# Substitutions in a helical minibinder against a deazaflavin-dependent oxidoreductase

The target, a nitroreductase family deazaflavin-dependent oxidoreductase: MAENEQSLPPPAVRNTMNRIMGTVLRTPLHGVLSGSLMLIRFTGRKSGKTYTTPVGYMQDGDWLTVFTHSTWWKNFEQEPQVDVLLRGDWRSGRAHAITDHTQMMTYVDAFIERNGVENLRRAGISPAVENPSREQIEDAARGTVIIRIELDE

The starting 84-residue minibinder: MSEREERLLELFELLKEFFELLEEIREEIDEEEFRDFMENGGEDEDIREELQEKYEILEEYFSFGQFVYELAIEMMKELEKERQ

Predicted structure:
Amino acid sequence: MAENEQSLPPPAVRNTMNRIMGTVLRTPLHGVLSGSLMLIRFTGRKSGKTYTTPVGYMQDGDWLTVFTHSTWWKNFEQEPQVDVLLRGDWRSGRAHAITDHTQMMTYVDAFIERNGVENLRRAGISPAVENPSREQIEDAARGTVIIRIELDE
Amino acid sequence: MSEREERLLELFELLKEFFELLEEIREEIDEEEFRDFMENGGEDEDIREELQEKYEILEEYFSFGQFVYELAIEMMKELEKERQ
């Protein structure tokens, strides 16, 4: 019995999410969903608890890129090993954070190039206007942290 | 009712259940935060950081649900166009 298995989410949430995914698989939506979202599983650095959470991602070969405004990326400083549920398969990898604004913006630009500026909301970036200038995008993206995950294998 | 409409209805029902569960969890975290305030004044940095992580992870689940909901709404709009 592990003392630190008090993790978020409870089984009920995980079960309902699995049922949602199972229903989506029976629709044309599954390709969009599996290409856009994955689960990341990591250990909290202070609590020792295991956390599993859905995140949006982009993939470049063996690298995954996640955009976040949350602080849980700090857990990777002590424990960079993570697992991801990527398109139906659990994979392991090593995560690190990029906090430099200039480097972060290169990933925002890559996101826009692939998905269009109208989809920036999926990266947690919400410019004030519908057709934002580069400056407005950069302002809206301030504080974004990039999590880079290099998949093992 | 078409097969696609049945899948869409199932999805909306599951999303409703999902969001209700997330709200229950939010209430549990709120109670934890209130208890910490009453017992410790809310000033313990380790407890505050742990609570912050819980809220942030919960918001990731809300974002997942919202993303699926938006996809389902787009599918509903496509079905309506086909009937026109």
């Amino acid at each position: 019995m592990a003392e630190n298995e008090q993790s978020l989410p409870p089984p009920a949430v995980r079960n309902t999410m699995n049922r949602i995914m199972g229903t989506v698989l029976r629709t044309p939506l599954h390709g969009v969903l599996s290409g856009s979202l994955m689960l990341i599983r990591f250990t909290g650095r202070k609590s020792g608890k295991t956390y599993t959470t859905p995140v949006g991602y982009m993939q470049d070969g063996d690298w995954l890129t996640v955009f976040t405004h949350s602080t849980w990326w700090k857990n990777f400083e002590q424990e960079p090993q993570v697992d991801v549920l990527l398109r139906g398969d659990w994979r392991s990898g090593r995560a690190h954070a990029i906090t430099d604004h200039t480097q972060m913006m290169t990933y925002v630009d890559a996101f826009i190039e692939r998905n269009g500026v109208e989809n920036l909301r999926r990266a947690g970036i919400s410019p004030a206007v519908e057709n934002p200038s580069r400056e407005q995008i950069e302002d809206a993206a301030r504080g974004t942290v990039i999590i880079r995950i290099e998949l093992d294998e | 009712m078409s097969e696609r409409e049945e899948r869409l209805l199932e999805l909306f029902e599951l999303l409703k259940e999902f969001f209700e569960l997330l709200e229950e969890i939010r209430e549990e975290i709120d109670e934890e935060e209130f208890r910490d305030f009453m017992e410790n004044g809310g000033e313990d940095e380790d407890i505050r950081e742990e609570l912050q992580e819980k809220y942030e992870i919960l918001e990731e689940y809300f974002s997942f649900g919202q993303f699926v909901y938006e996809l389902a709404i787009e599918m509903m709009k496509e079905l309506e166009k086909e009937r026109q």

The binder's first helix lay along the target helix bearing Val13, Ile20 and Arg26. Its second ran from a polar patch (target Arg45, Lys46 and Ser70 to Trp72), across target Pro54 and Leu37, to target Leu33 and Leu29. Every complex here was modeled, so the structures and binding outcomes are predictions rather than measurements. Each variant was compared with the baseline, the best design up to that point, and all substitutions were in the binder.

## 1. E10A and F67I

Binder Glu10 touched target Thr23 and formed a salt bridge with Arg26, while binder Phe67 rested on target Leu33, Ser36, Leu37 and Arg122. Computed binding went down sharply, and the variant had no reliable placement. Losing a charge pair, an aromatic surface or both could have been responsible.

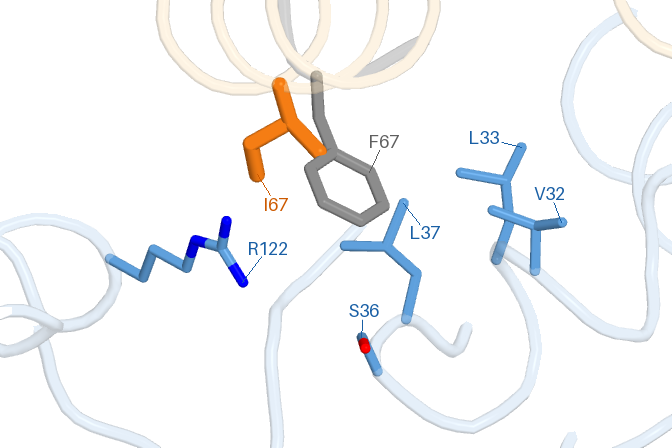
F67I near target Leu33, Ser36 and Leu37, with the old side chain gray, the new one orange and target residues blue. Dashes in these pictures mark polar contacts in a single prediction; the text goes by what most predictions agree on, which may be fewer bonds.

## 2. E50R and E56R

Binder Glu50 paired with target Lys49. Binder Glu56 sat against target Ser70 and Thr71, hydrogen bonding to the threonine's side chain and backbone. Predicted affinity decreased greatly, with no dependable pose. Two charge reversals beside a lysine- and arginine-rich patch plausibly added repulsion and disrupted those bonds.

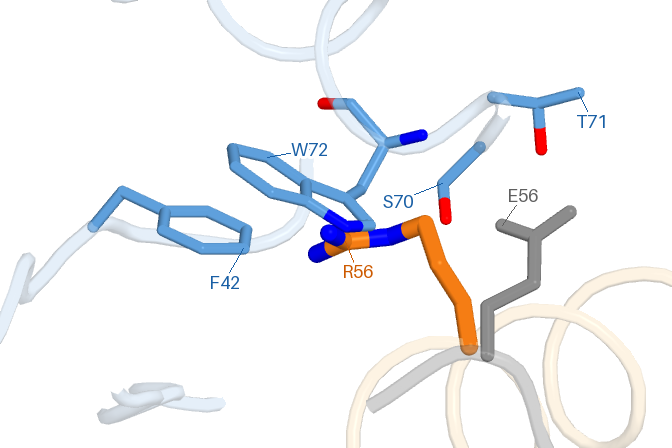
E56R overlaid on the earlier design's pose, beside target Ser70, Thr71 and Trp72.

## 3. R7I, L14Q and Y61W

Binder Arg7 touched target Thr27 and the like-charged Arg26, and binder Leu14 touched target Arg19 and Ile20. Binder Tyr61 nestled among target Pro9, Val13, Met17 and Thr52 to Pro54, hydrogen bonding to the Thr52 backbone.

This variant outperformed the start in silico and became the baseline. Ile7 met target Arg26 without repulsion, Gln14 hydrogen bonded to target Thr23, and Trp61 kept the tyrosine's contacts while reaching target Leu39. Any of the three may have helped.

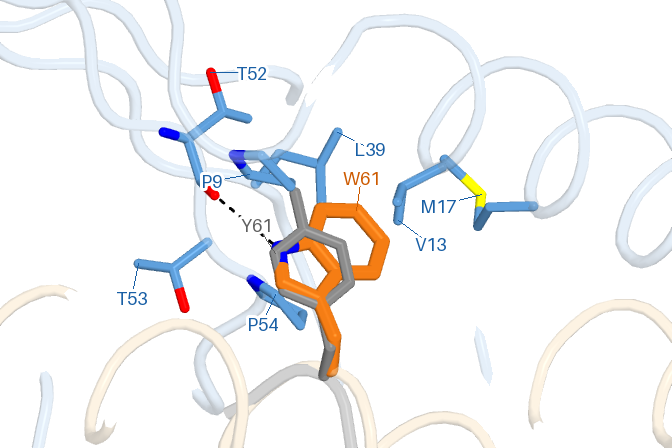
Y61W among target Pro9, Met17, Leu39, Thr52 and Pro54.

## 4. E56R and I57M

Binder Glu56 was bonded to target Thr71, and binder Ile57 lay against target Tyr51, Thr53 and Trp72. The pair was predicted to diminish binding severely, and no clear pose emerged. Arginine at 56 was shared with variant 2, making it the likelier cause.

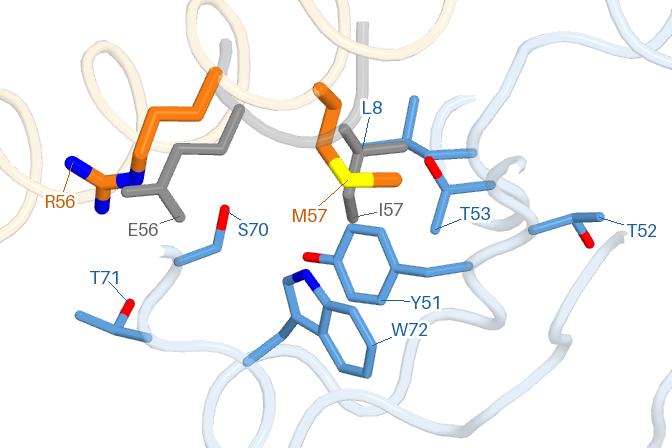
I57M and E56R near target Tyr51, Thr53, Thr71 and Trp72.

## 5. I57E and M75Y

Binder Ile57 filled the space by target Tyr51 and Trp72, and binder Met75 touched target Thr27 and Pro28. Computed binding went down. Tyr75 added target Leu29, but Glu57 only grazed its neighbors, and binder Glu53 lost its hydrogen bond to target Asn75. A carboxylate probably suited this aromatic spot poorly.

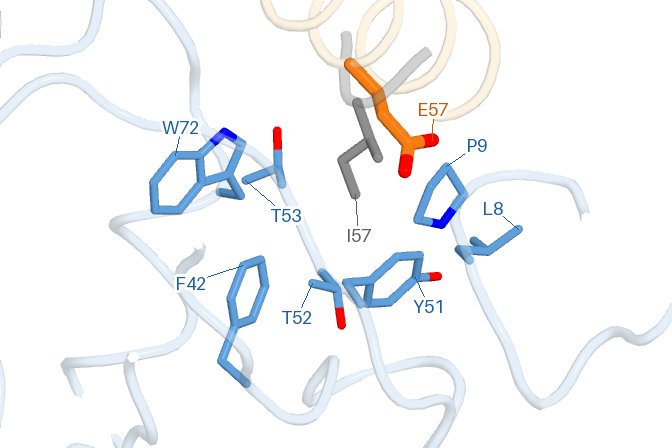
E57, introduced by I57E, near target Leu8, Tyr51 and Trp72.

## 6. E53D, E56K and W61M

Binder Glu53 bridged to target Arg45 and hydrogen bonded to Asn75. Binder Glu56 held target Thr71, and binder Trp61 filled the pocket by target Pro54. The variant underperformed badly in silico and could not be placed with confidence. A shorter acid, a reversed charge and a missing ring were all plausible causes.

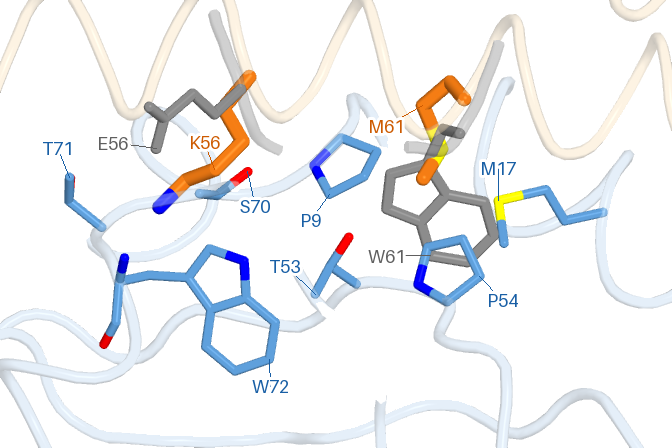
W61M and E56K near target Met17, Pro54, Ser70 and Thr71.

## 7. Q52T and M75L

Binder Gln52 only brushed target Thr71, while binder Met75 rested on target Thr27 and Pro28. Predicted affinity decreased steeply, leaving no trustworthy pose. These sparse contacts did not explain so large a loss, though threonine's low helix propensity might have contributed.

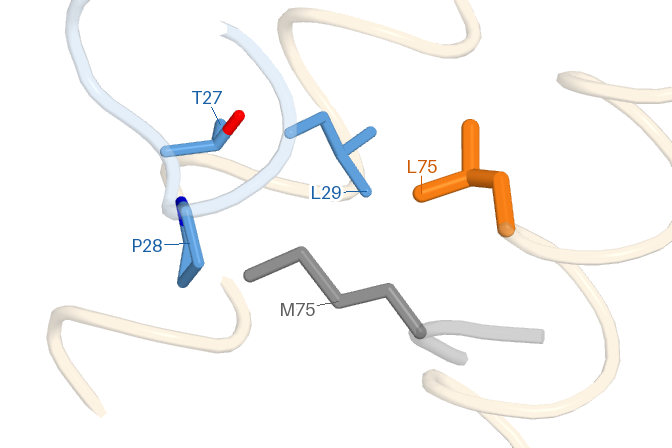
M75L superimposed on the earlier design's pose, next to target Thr27, Pro28 and Leu29.

## 8. L21F and E60I

Binder Leu21 touched target Ala12 and Val13. Binder Glu60 lay on target Thr53 and Pro54 and hydrogen bonded to Ser70. Computed binding went far down, without a settled pose. Isoleucine could not supply that hydrogen bond, and phenylalanine may have crowded the target helix.

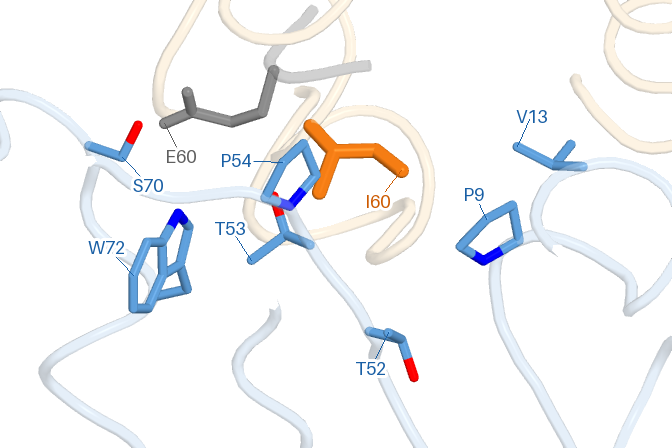
E60I laid onto the earlier design's pose, near target Thr53, Pro54, Ser70 and Trp72.

## 9. M1P and M75E

Binder Met1 had no lasting target contact, and binder Met75 touched target Thr27 and Pro28. These substitutions were predicted to boost binding, and both entered the baseline. Pro1 made no stable contact either, Glu75 touched only target Pro28, and binder Leu11 regained target Ile20. The contacts offered no clear reason for the gain.

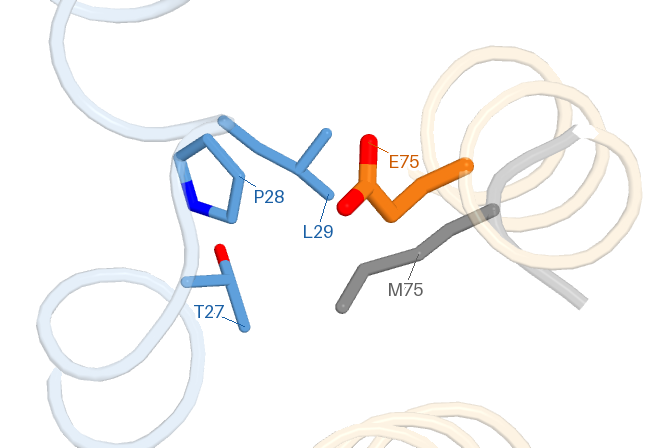
M75E beside target Thr27, Pro28 and Leu29.

## 10. K54Q and L71A

Binder Lys54 touched target Leu8 near the like-charged Lys49, and binder Leu71 covered target Leu29, Val32 and Leu33. Predicted affinity was essentially unchanged, so the baseline stayed. Gln54 shed the charge and added target Tyr51, whereas Ala71 scarcely reached target Leu29. The effects may have canceled, or both may have been small.

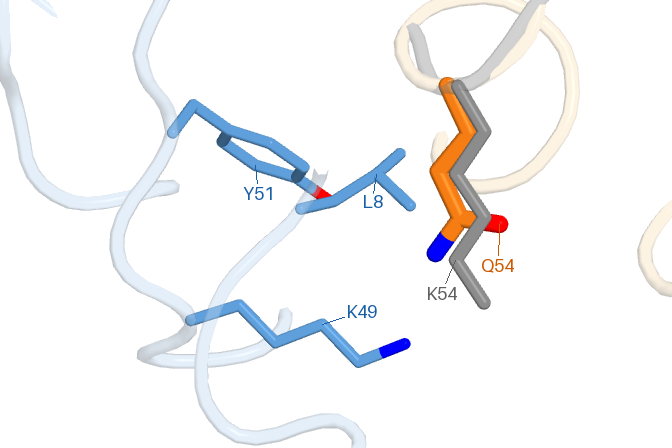
K54Q near target Leu8, Lys49 and Tyr51.

## 11. R4M and I25A

Binder Arg4 had no consistent partner, and binder Ile25 touched target Pro10. Predicted affinity increased, making this variant the baseline. Met4 settled on target Thr27 and Pro28, and Ala25 still reached target Pro10. Binder Leu15, Glu17 and Phe18 gained contacts while others were lost. The new nonpolar contact at 4, or a small shift of the helix, may account for the gain.

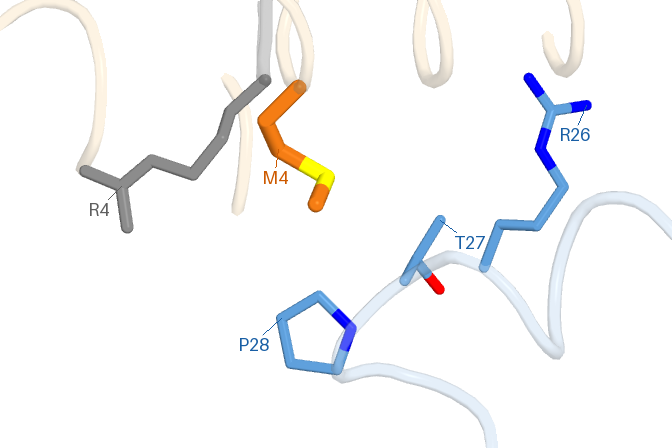
R4M next to target Arg26, Thr27 and Pro28.

## 12. M4Q and V68F

Binder Met4 lay on target Thr27 and Pro28, and binder Val68 on target Leu33. The variant underperformed in silico. Gln4 found no regular partner. Phe68 added target Met17 and Val24, but binder Phe67 lost target Leu33. Losing the methionine contact or wedging in a bulky ring could explain the decline.

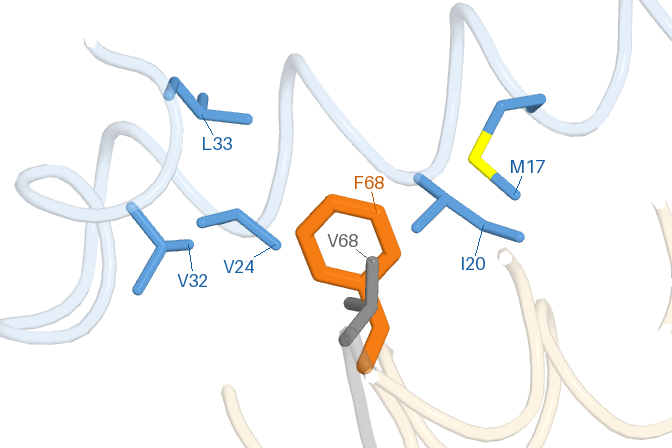
V68F among target Met17, Ile20, Val24 and Leu33.

## 13. Q14H, E56I and V68T

Binder Gln14 touched target Arg19 and Ile20 and hydrogen bonded to Thr23. Binder Glu56 bonded to target Thr71, and binder Val68 touched target Leu33. Computed binding went down heavily. His14 kept the hydrogen bond but lost target Ile20, and Thr68 made only glancing contacts. Ile56 lost both bonds to target Thr71, perhaps the costliest change.

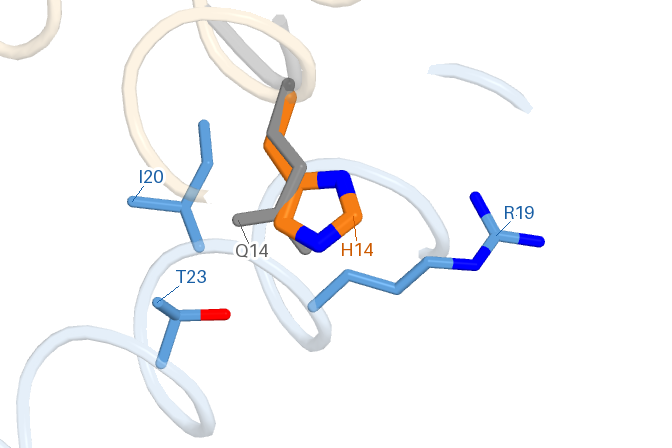
Q14H beside target Arg19, Ile20 and Thr23.

## 14. L8Q, F18Y and L22A

Binder Leu8 only skimmed target Thr27 and Leu29. Binder Phe18 covered target Val13, Thr16, Met17 and Ile20, and binder Leu22 touched target Val13. The combination was predicted to diminish binding. Gln8 remained peripheral, Tyr18 kept the same partners, and Ala22 hardly reached target Val13. Thinner packing or a hydroxyl in nonpolar surroundings may have been the cost.

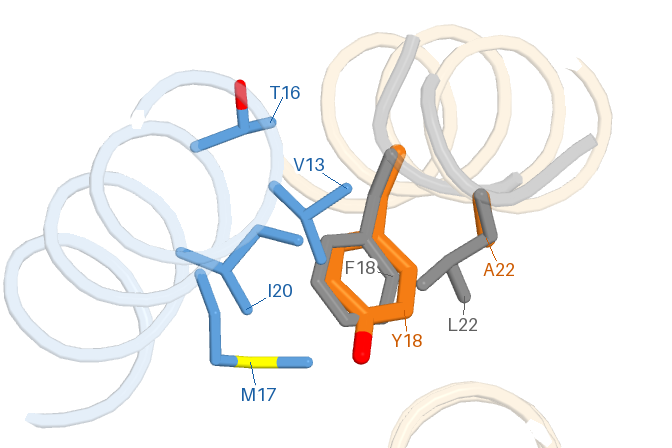
F18Y and L22A along target Val13, Thr16, Met17 and Ile20.

## 15. E49L and E56F

Binder Glu49 formed a salt bridge with target Arg45, and binder Glu56 hydrogen bonded to target Thr71. Predicted affinity decreased substantially. Leu49 touched target Lys46 and Phe56 met target Ser70 and Trp72, but the original polar bonds disappeared, as did binder Glu53's bridge to target Arg45. Nonpolar contact apparently could not replace this network.

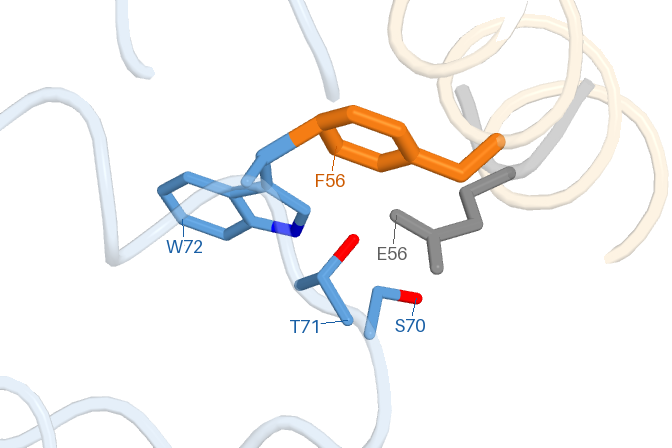
E56F against target Ser70, Thr71 and Trp72.

## 16. F18M and L21Q

Binder Phe18 spanned target Val13, Thr16, Met17 and Ile20, and binder Leu21 touched target Ala12. Computed binding held about level, and the baseline was retained. Met18 kept only target Thr16 and Ile20, while Gln21 added a hydrogen bond to target Thr16 that possibly offset the lost packing.

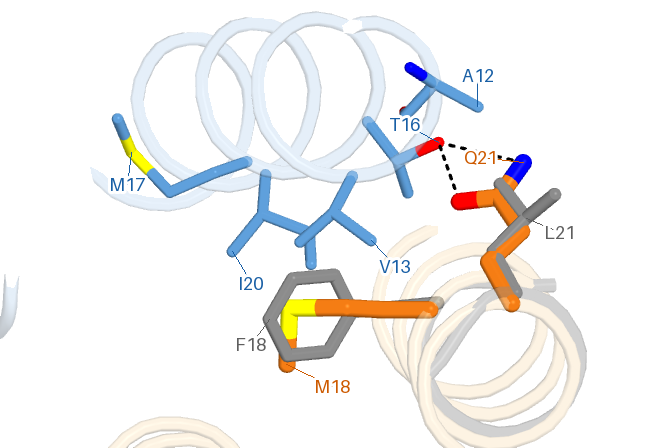
F18M and L21Q along target Ala12, Val13, Thr16 and Ile20.

## 17. L11K, Q14M and L15V

Binder Leu11, Gln14 and Leu15 surrounded target Ile20. Leu11 also touched target Thr23 and Val24, and Gln14 touched target Arg19 and bonded to Thr23. This variant underperformed by a wide margin in silico. Lys11 kept only target Thr23, Met14 lost the hydrogen bond, and Val15 barely reached target Ile20. Binder Glu10's bridge to target Arg26 also vanished, suggesting that the helix had loosened.

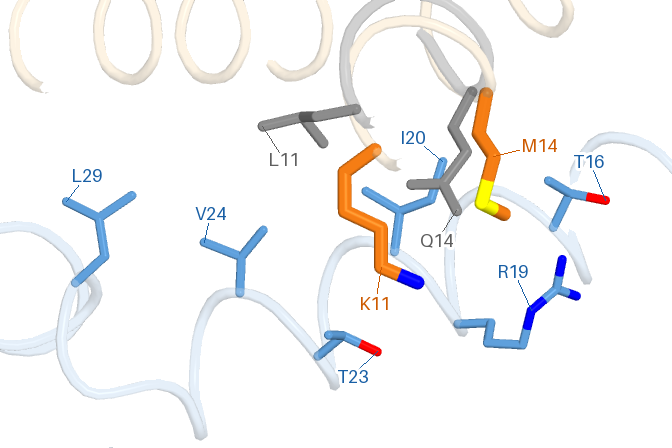
L11K and Q14M near target Arg19, Ile20, Thr23 and Val24.

## 18. E56Q and F64W

Binder Glu56 hydrogen bonded to target Thr71, and binder Phe64 sat among target Met17, Met21, Leu37 and Pro54. Predicted affinity hardly moved, and neither substitution was kept. Gln56 preserved both bonds to target Thr71, and Trp64 added target Ile20. Hydrogen bonding therefore seemed to matter more than negative charge at 56, although that position was never changed alone.

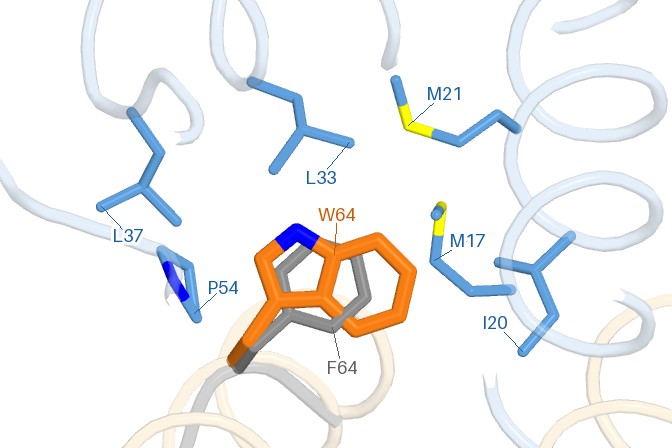
F64W among target Met17, Ile20, Met21, Leu37 and Pro54.

## What this target wants from a binder

The best design was variant 11, carrying M1P, R4M, R7I, L14Q, I25A, Y61W and M75E. It far outperformed the start in silico, with a confidently modeled interface.

Its sequence: PSEMEEILLELFEQLKEFFELLEEAREEIDEEEFRDFMENGGEDEDIREELQEKYEILEEWFSFGQFVYELAIEEMKELEKERQ

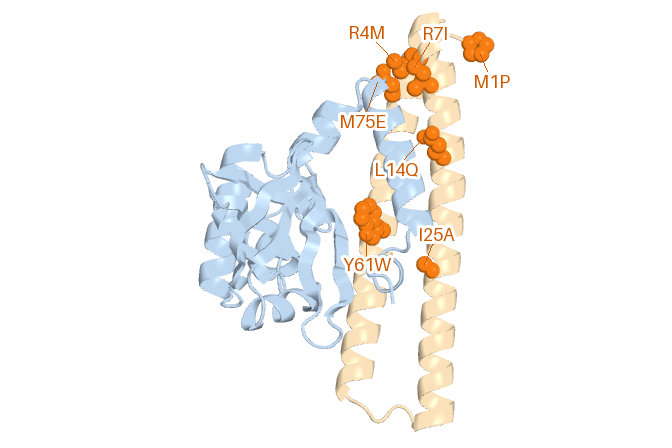
The whole final complex, with the target pale blue, the binder pale orange and side chains that differ from the start as orange spheres.

Because substitutions always came in groups, the preferences at individual positions are inferences. The predictions favored a nonpolar center: binder Trp61 by target Pro9, Leu39 and Pro54, an aromatic at binder 64 over target Met17 and Leu37, binder Ile57 against target Tyr51, and binder Phe67 and Val68 on target Leu33. Along the target's Val13 to Pro28 stretch, they favored nonpolar side chains at binder 4, 7, 11, 15 and 18, with binder Gln14 bonding to target Thr23 and binder Glu10 pairing with target Arg26.

At the polar patch, the predictions favored glutamates at binder 49, 53 and 60, serving target Arg45, Asn75 and Ser70, and glutamate or glutamine at binder 56 to hold target Thr71. They argued against basic or hydrophobic residues at 56, charges at 11 or 57, and trading the patch's hydrogen bonds and salt bridges for nonpolar contact.